# Tuning a minibinder against a GIY-YIG domain-containing protein

Target sequence: METYSVYIITNKPKGVLYIGVTKDLKRRIRQHKNKVHPTTFSARYNLNILVYFENHEEKESALLREKRIKKWNRDWKVELIEKTNPNWEDLISEIK

Starting binder: MSEKAKEALETLEEIQKLIVKALEEGTEEAKNDALKKIEKIEPTLPEAKELKEKALEIVKKGLEPSNEDKDIIVQFLIELYEEIELKYQ

Backbone model:
Amino acid sequence: METYSVYIITNKPKGVLYIGVTKDLKRRIRQHKNKVHPTTFSARYNLNILVYFENHEEKESALLREKRIKKWNRDWKVELIEKTNPNWEDLISEIK
Amino acid sequence: MSEKAKEALETLEEIQKLIVKALEEGTEEAKNDALKKIEKIEPTLPEAKELKEKALEIVKKGLEPSNEDKDIIVQFLIELYEEIELKYQ
Repeated sequence: METYSVYIITNKPKGVLYIGVTKDLKRRIRQHKNKVHPTTFSARYNLNILVYFENHEEKESALLREKRIKKWNRDWKVELIEKTNPNWEDLISEIK
Repeated sequence: MSEKAKEALETLEEIQKLIVKALEEGTEEAKNDALKKIEKIEPTLPEAKELKEKALEIVKKGLEPSNEDKDIIVQFLIELYEEIELKYQ
């Protein structure tokens, strides 16, 4: 049975946010951490800290959720993260 | 990786550097350099087109982007990266 993850990554606590969806969260997060990116400028836009994820059994549900979260204002995205991860810790070790 | 994929990724890296320079320096020259490169991008997906228009507005404004402006720029750049992956894998 496939699992689809809606996730949020950032560069630092309360930093820049990106919302995505994937069926292989661990691989996707490794791709974000390993993306070639201007090493001289990488800290500013190098999004590689997984700060939120939720699993869905169906692709349609995950896609709808991702679209909804993308349209939220920033405060709501931050609230979602901080509800379960108030210290903005990297959750990569929590991926099954 | 194909040669075209490498060229597209290099172009994306250049655009990213120009945007950062425009937002940090705020000179008309830095802004114009970034705007010229962004304007030439023709995203294929509707969401990416919307993000392009917002990114142009943010670069025109220049210095001290808000956190929301930064989110938009990052979303735009990642959408461009994903279009390259989809096209060339």

All structures and outcomes here are computed predictions, and none has been confirmed by experiment.

## E82D

Problem: Glu82, in the binder's fourth helix, hydrogen-bonds to target Tyr18 and forms a salt bridge with Arg28. Does E82D raise, lower or preserve predicted binding?

Solution: It raises it, and this variant becomes the running best. Asp82 gives up Tyr18 but pairs with both Arg28 and Lys35. The shorter side chain probably places its negative charge better between these basic residues.

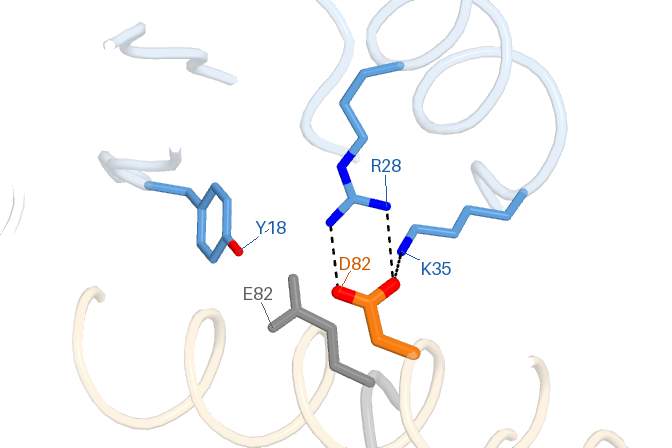
E82D near target Tyr18, Arg28 and Lys35, with the old side chain gray, the new one orange and target residues blue. In every panel, a dashed line is a polar contact in that particular model; the text follows the consensus of the predictions, so the two can differ.

## Q75H

Problem: Binder Gln75, also in helix 4, rests against target Tyr18 and Lys70. Is Q75H enhancing, neutral or detrimental for predicted affinity?

Solution: Neutral, so Gln75 stays. Histidine keeps Tyr18, leaves Lys70 and hydrogen-bonds to the backbone of Ile19, apparently an even trade.

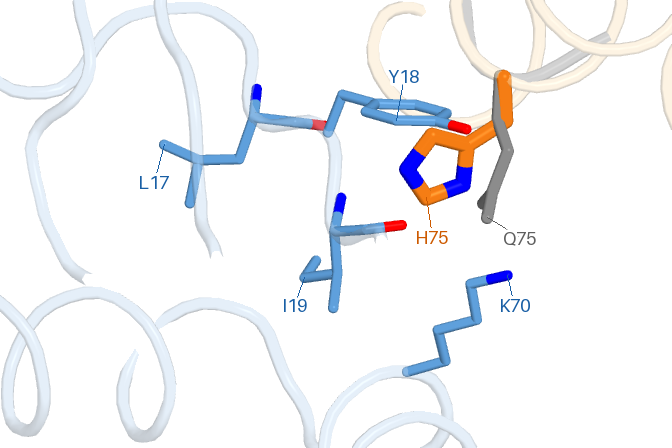
Q75H near target Leu17, Tyr18, Ile19 and Lys70.

## K70N

Problem: The binder's own Lys70, in helix 4, lies against Val16 in a target loop. Which is predicted to bind more strongly, K70N or the running best?

Solution: The variant, by a wide margin, and it becomes the running best. Asn70 keeps Val16 while packing against and hydrogen-bonding to Tyr45. The binder repositions, bringing its Glu13 onto target Thr39 and its Gln16 onto Phe41 and Tyr45. Replacing a long, charged side chain with a compact amide may let helix 1 settle against the target too.

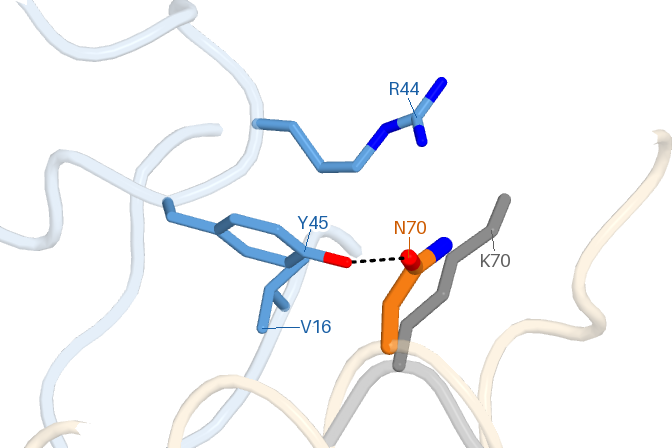
K70N near target Val16, Arg44 and Tyr45.

## N67D/I73Y

Problem: In binder helix 4, Asn67 touches target Arg74 and Ile73 touches Tyr45. With N67D/I73Y, would the modelled binder hold on more firmly?

Solution: No, less firmly, and both swaps are dropped. Asp67 still touches Arg74, without a salt bridge, while Tyr73 meets Phe41 in place of Tyr45. The binder shifts, and its Gln16 and Val20 also leave Tyr45. The bulky ring may disturb that packing, but the two effects cannot be separated.

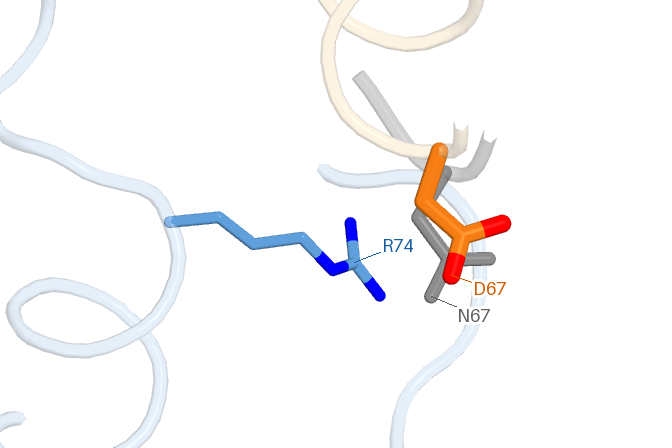
N67D near target Arg74.

## E68Q/D71W

Problem: In binder helix 4, Glu68 touches target Arg74. Asp71 forms a salt bridge with that arginine, lies against Leu17 and hydrogen-bonds to its backbone. Is E68Q/D71W tolerated without loss of predicted affinity?

Solution: No, predicted affinity falls steeply, and the pair is discarded. The model finds no reliable placement for the binder. Both negative charges near Arg74 are gone, and tryptophan cannot accept a backbone hydrogen bond as aspartate can. Either swap, or both, could be responsible.

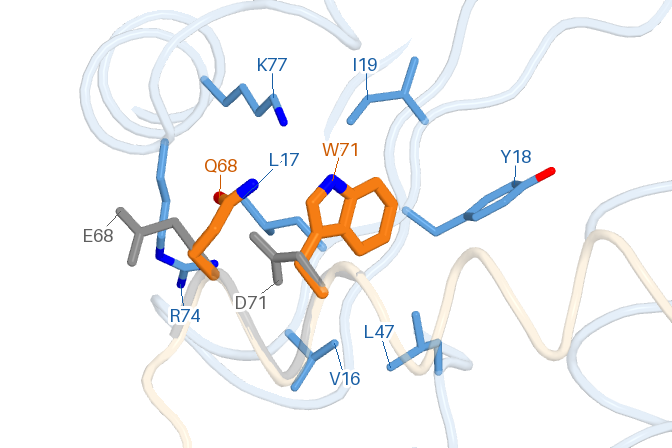
E68Q/D71W laid onto the earlier design's pose, near target Val16, Leu17, Tyr18, Ile19, Leu47, Arg74 and Lys77.

## I78E

Problem: Binder Ile78, in helix 4, sits against the rings of target Tyr18 and His32. How does I78E rate for predicted binding?

Solution: Very harmful, so Ile78 stays. Glu78 keeps Tyr18 and forms salt bridges with Arg28 and Lys35, but leaves His32. Binder Glu79 also ends up near the like charge of target Glu66. The new ion pairs probably cannot repay the cost of putting a charge where a hydrophobic side chain fitted.

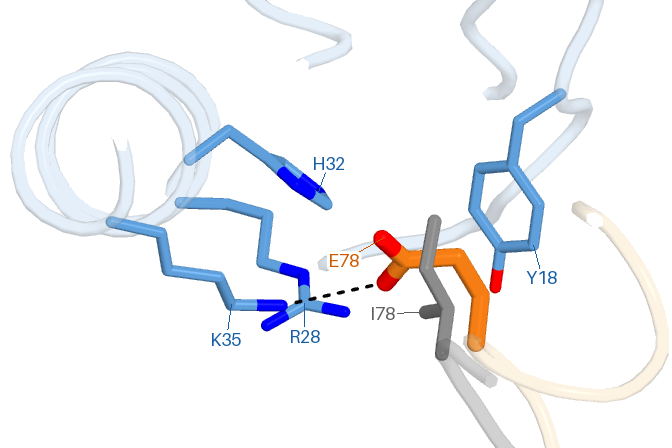
I78E near target Tyr18, Arg28, His32 and Lys35.

## I73V

Problem: Consider I73V, which trims the helix 4 isoleucine that touches target Tyr45. Does predicted binding rise, fall or hold?

Solution: It holds, and the running best is unchanged. Val73 still reaches Tyr45, although binder Gln16 loses touch with that ring. A smaller branched hydrophobic residue seems sufficient here.

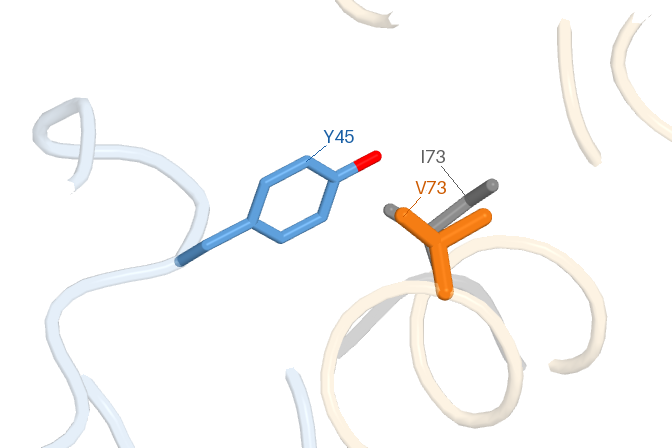
I73V near target Tyr45.

## K17T

Problem: Binder Lys17, in helix 1, makes no consistent contact with the target. Would you class the predicted effect of K17T as enhancing, neutral or detrimental?

Solution: Neutral, and Lys17 remains. Threonine finds no lasting partner either, which likely explains why the swap matters so little.

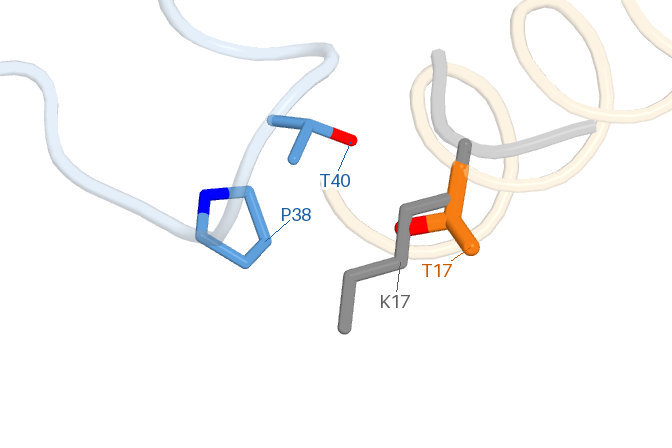
K17T with target Pro38 and Thr40.

## E24F

Problem: Binder Glu24, in helix 1, only grazes target Arg44 in the running best. Ranking E24F against that design, which should bind more strongly?

Solution: The running best is predicted to be stronger, and it stands. Phe24 does lie against Arg44, but binder Glu13 loses Thr39 and binder Glu68 loses Arg74. An acid may suit the arginine better than a ring does, even at a distance.

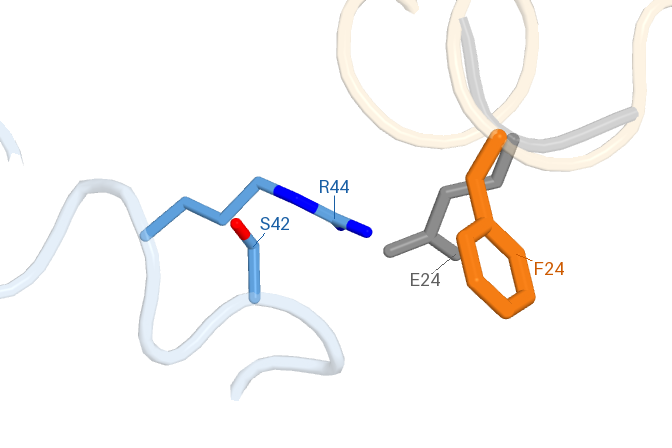
E24F near target Ser42 and Arg44.

## N67S/Y81R

Problem: Toward opposite ends of binder helix 4, Asn67 touches target Arg74 and Tyr81 touches Lys35. Would N67S/Y81R give a firmer predicted hold?

Solution: No, about as firm as before, and neither swap is kept. Ser67 stays against Arg74, Arg81 finds no regular partner, and binder Glu13 leaves Thr39. The lost contacts seem to contribute little, unless the swaps offset each other.

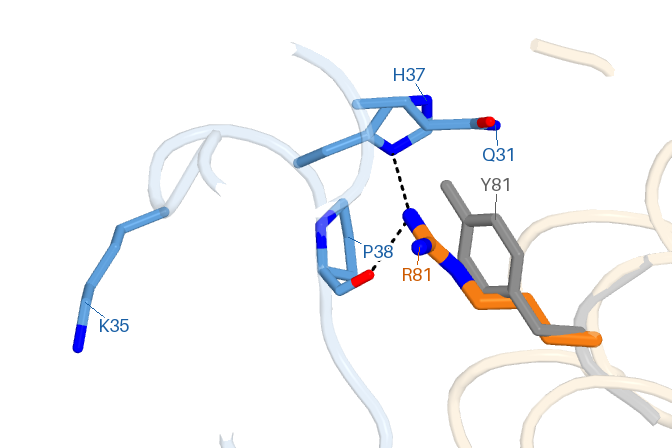
Y81R with target Gln31, Lys35, His37 and Pro38.

## E13T/V20W

Problem: In binder helix 1, Glu13 touches target Thr39 and Val20 touches Tyr45. Can the design take E13T/V20W with no loss of predicted affinity?

Solution: No, predicted affinity drops, and the pair is set aside. Thr13 meets Thr40, Trp20 spans Arg44 and Tyr45, and binder Gln16 hydrogen-bonds to the Phe41 backbone. However, binder Gln16 and Ile73 lose Tyr45, and Ile78 loses His32. Tryptophan may crowd its neighbors, though neither swap is tested alone.

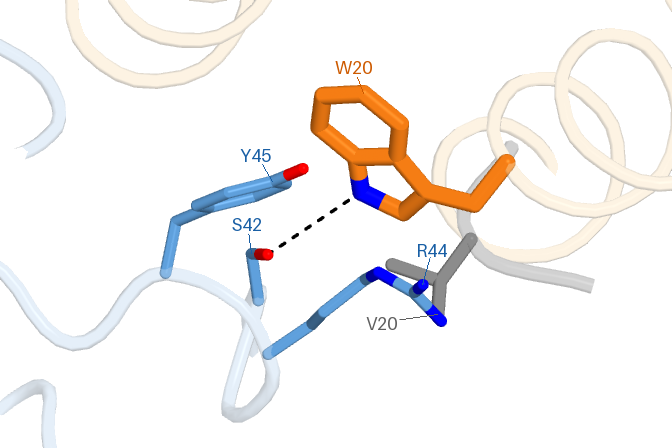
V20W near target Ser42, Arg44 and Tyr45.

## I78L

Problem: I78L exchanges the helix 4 isoleucine lying on target Tyr18 and His32 for its isomer. How would you rate it for predicted binding?

Solution: Harmful, most likely, so Ile78 stays. Leu78 touches Tyr18 and Lys35 but misses His32, while binder Glu13 and Gln16 lose Thr39 and Tyr45, respectively. Glutamate here lost the same contacts, suggesting that isoleucine's shape matters along with its hydrophobicity.

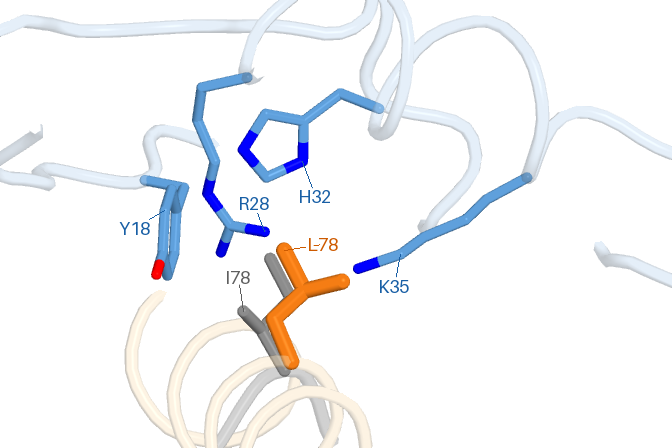
I78L near target Tyr18, Arg28, His32 and Lys35.

## N70F/V74F

Problem: In binder helix 4, Asn70 touches target Val16 and hydrogen-bonds to Tyr45, while Val74 nestles among Val16, Tyr45 and Leu47. Does N70F/V74F raise, lower or preserve predicted binding?

Solution: It preserves it, and the running best stands. Phe74 keeps valine's partners, while Phe70 touches only Tyr45, without a hydrogen bond. The binder shifts: its Val20 reaches Phe41 and its Glu24 hydrogen-bonds to Tyr45, but Glu13 and Gln16 lose contacts. Aromatic packing in this new arrangement may make up for the losses.

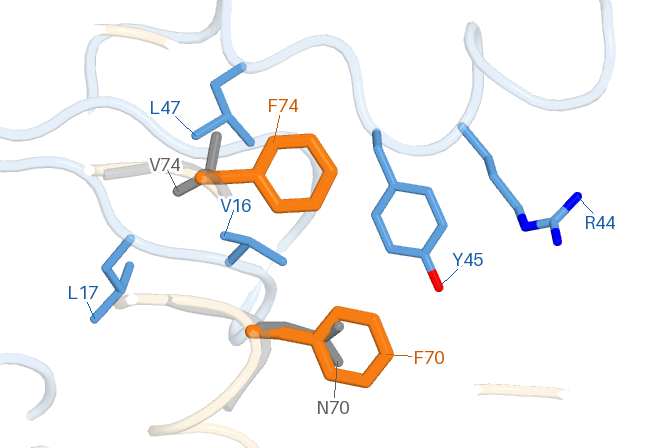
N70F/V74F near target Val16, Leu17, Arg44, Tyr45 and Leu47.

## E13K/Q75H

Problem: Binder Glu13, in helix 1, touches target Thr39, and Gln75, in helix 4, touches Tyr18. Is the predicted effect of E13K/Q75H enhancing, neutral or detrimental?

Solution: Enhancing, and both swaps enter the running best. Lys13 lies against Phe41, and His75 keeps Tyr18. Binder Gln16 trades Phe41 and Tyr45 for a hydrogen bond to the Pro38 backbone, while binder Leu12 gains Pro38 and Leu77 gains Thr39. A closer fit along this stretch may explain the gain. Q75H alone was neutral, but in an earlier design, so Lys13 cannot take sole credit.

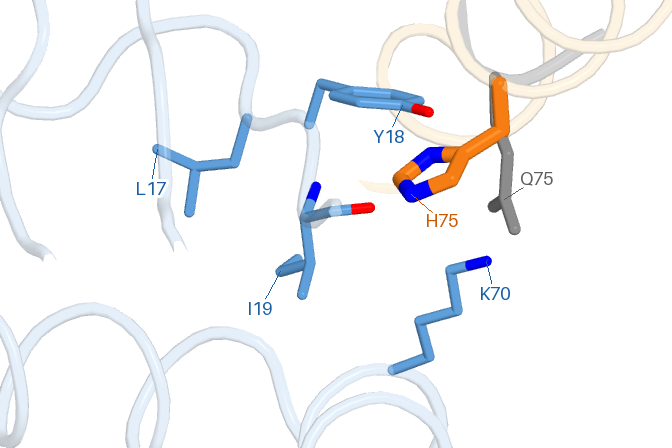
Q75H near target Leu17, Tyr18, Ile19 and Lys70.

## I58V

Problem: Binder Ile58, in helix 3, has no regular contact with the target. Which ranks higher in predicted binding, I58V or the running best?

Solution: Neither; they look equivalent, and Ile58 stays. Val58 is also away from the interface, and the binder presumably absorbs the loss of a methyl group.

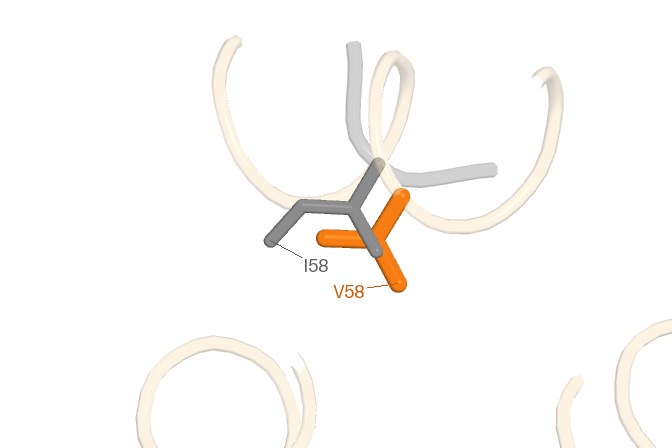
I58V, with no target residue close enough to be drawn.

## P65E

Problem: Binder Pro65, in the loop before helix 4, just brushes target Arg44. Would P65E make the modelled grip firmer?

Solution: No, far weaker, so Pro65 stays. The variant has no dependable bound arrangement. So light a contact does not explain this; proline's rigidity may shape the loop that positions helix 4.

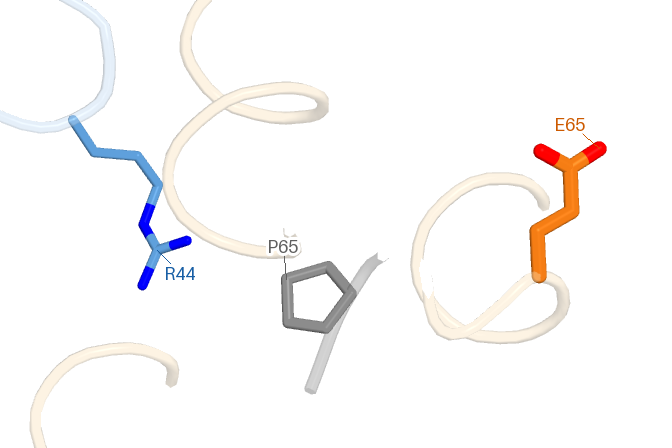
P65E laid onto the earlier design's pose, near target Arg44.

## N70Q

Problem: Binder Asn70, in helix 4, packs against target Val16 and Tyr45 and hydrogen-bonds to the latter. Is N70Q, one methylene longer, tolerated without loss of predicted affinity?

Solution: No, the predicted loss is large, and Asn70 stays. Gln70 only skims Val16, Arg44 and Tyr45. Binder Leu12 and Gln16 lose Pro38, and Leu77 loses Thr39, despite new helix 1 contacts with Thr40 and Phe41. Like lysine, glutamine may be too long and flexible to seat well against Tyr45.

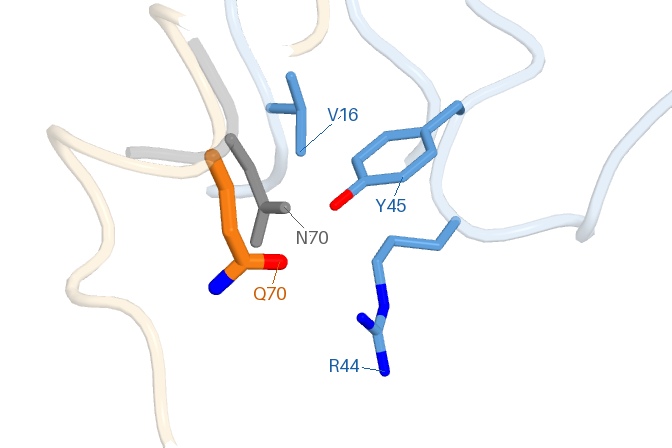
N70Q near target Val16, Arg44 and Tyr45.

## What this target wants

The overall best design carries E13K/K70N/Q75H/E82D and is predicted to bind far better than the start, with a confidently modelled interface.

Final binder: MSEKAKEALETLKEIQKLIVKALEEGTEEAKNDALKKIEKIEPTLPEAKELKEKALEIVKKGLEPSNEDNDIIVHFLIELYDEIELKYQ

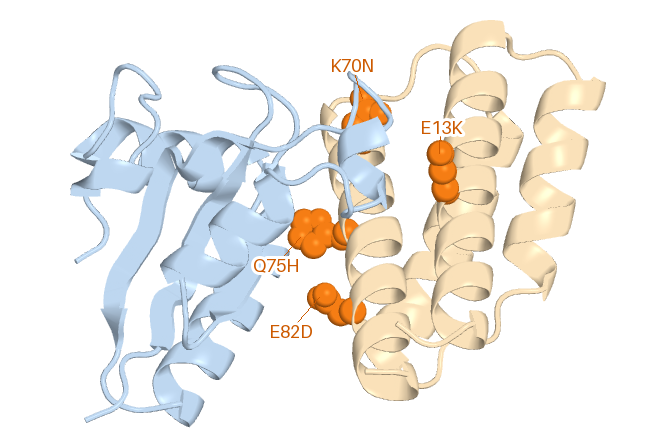
The final complex, with the target pale blue, the binder pale orange and side chains that differ from the start as orange spheres.

The predictions favor a binder whose helix 4 covers target Val16, Tyr18, Tyr45 and Leu47. Binder position 70 does best with asparagine, although phenylalanines at both 70 and 74 match it. Positions 73 and 74 suit hydrophobic side chains, and 78 prefers isoleucine against Tyr18 and His32.

Acids are favored where they face the target's arginines: binder Asp82 at Arg28, Glu24 at Arg44 and probably Asp71 at Arg74, where it also bonds to the Leu17 backbone. Helix 1 adds contacts from Pro38 to Tyr45, with Lys13 favored in combination with His75.

The predictions argue against lysine or glutamine at binder position 70, glutamate or leucine at 78, phenylalanine at 24 and glutamate in place of Pro65. Large rings at 20, 71 and 73 are also suspect, though each appears only alongside another swap. A new contact is worth judging by what the rest of the interface gives up to make it.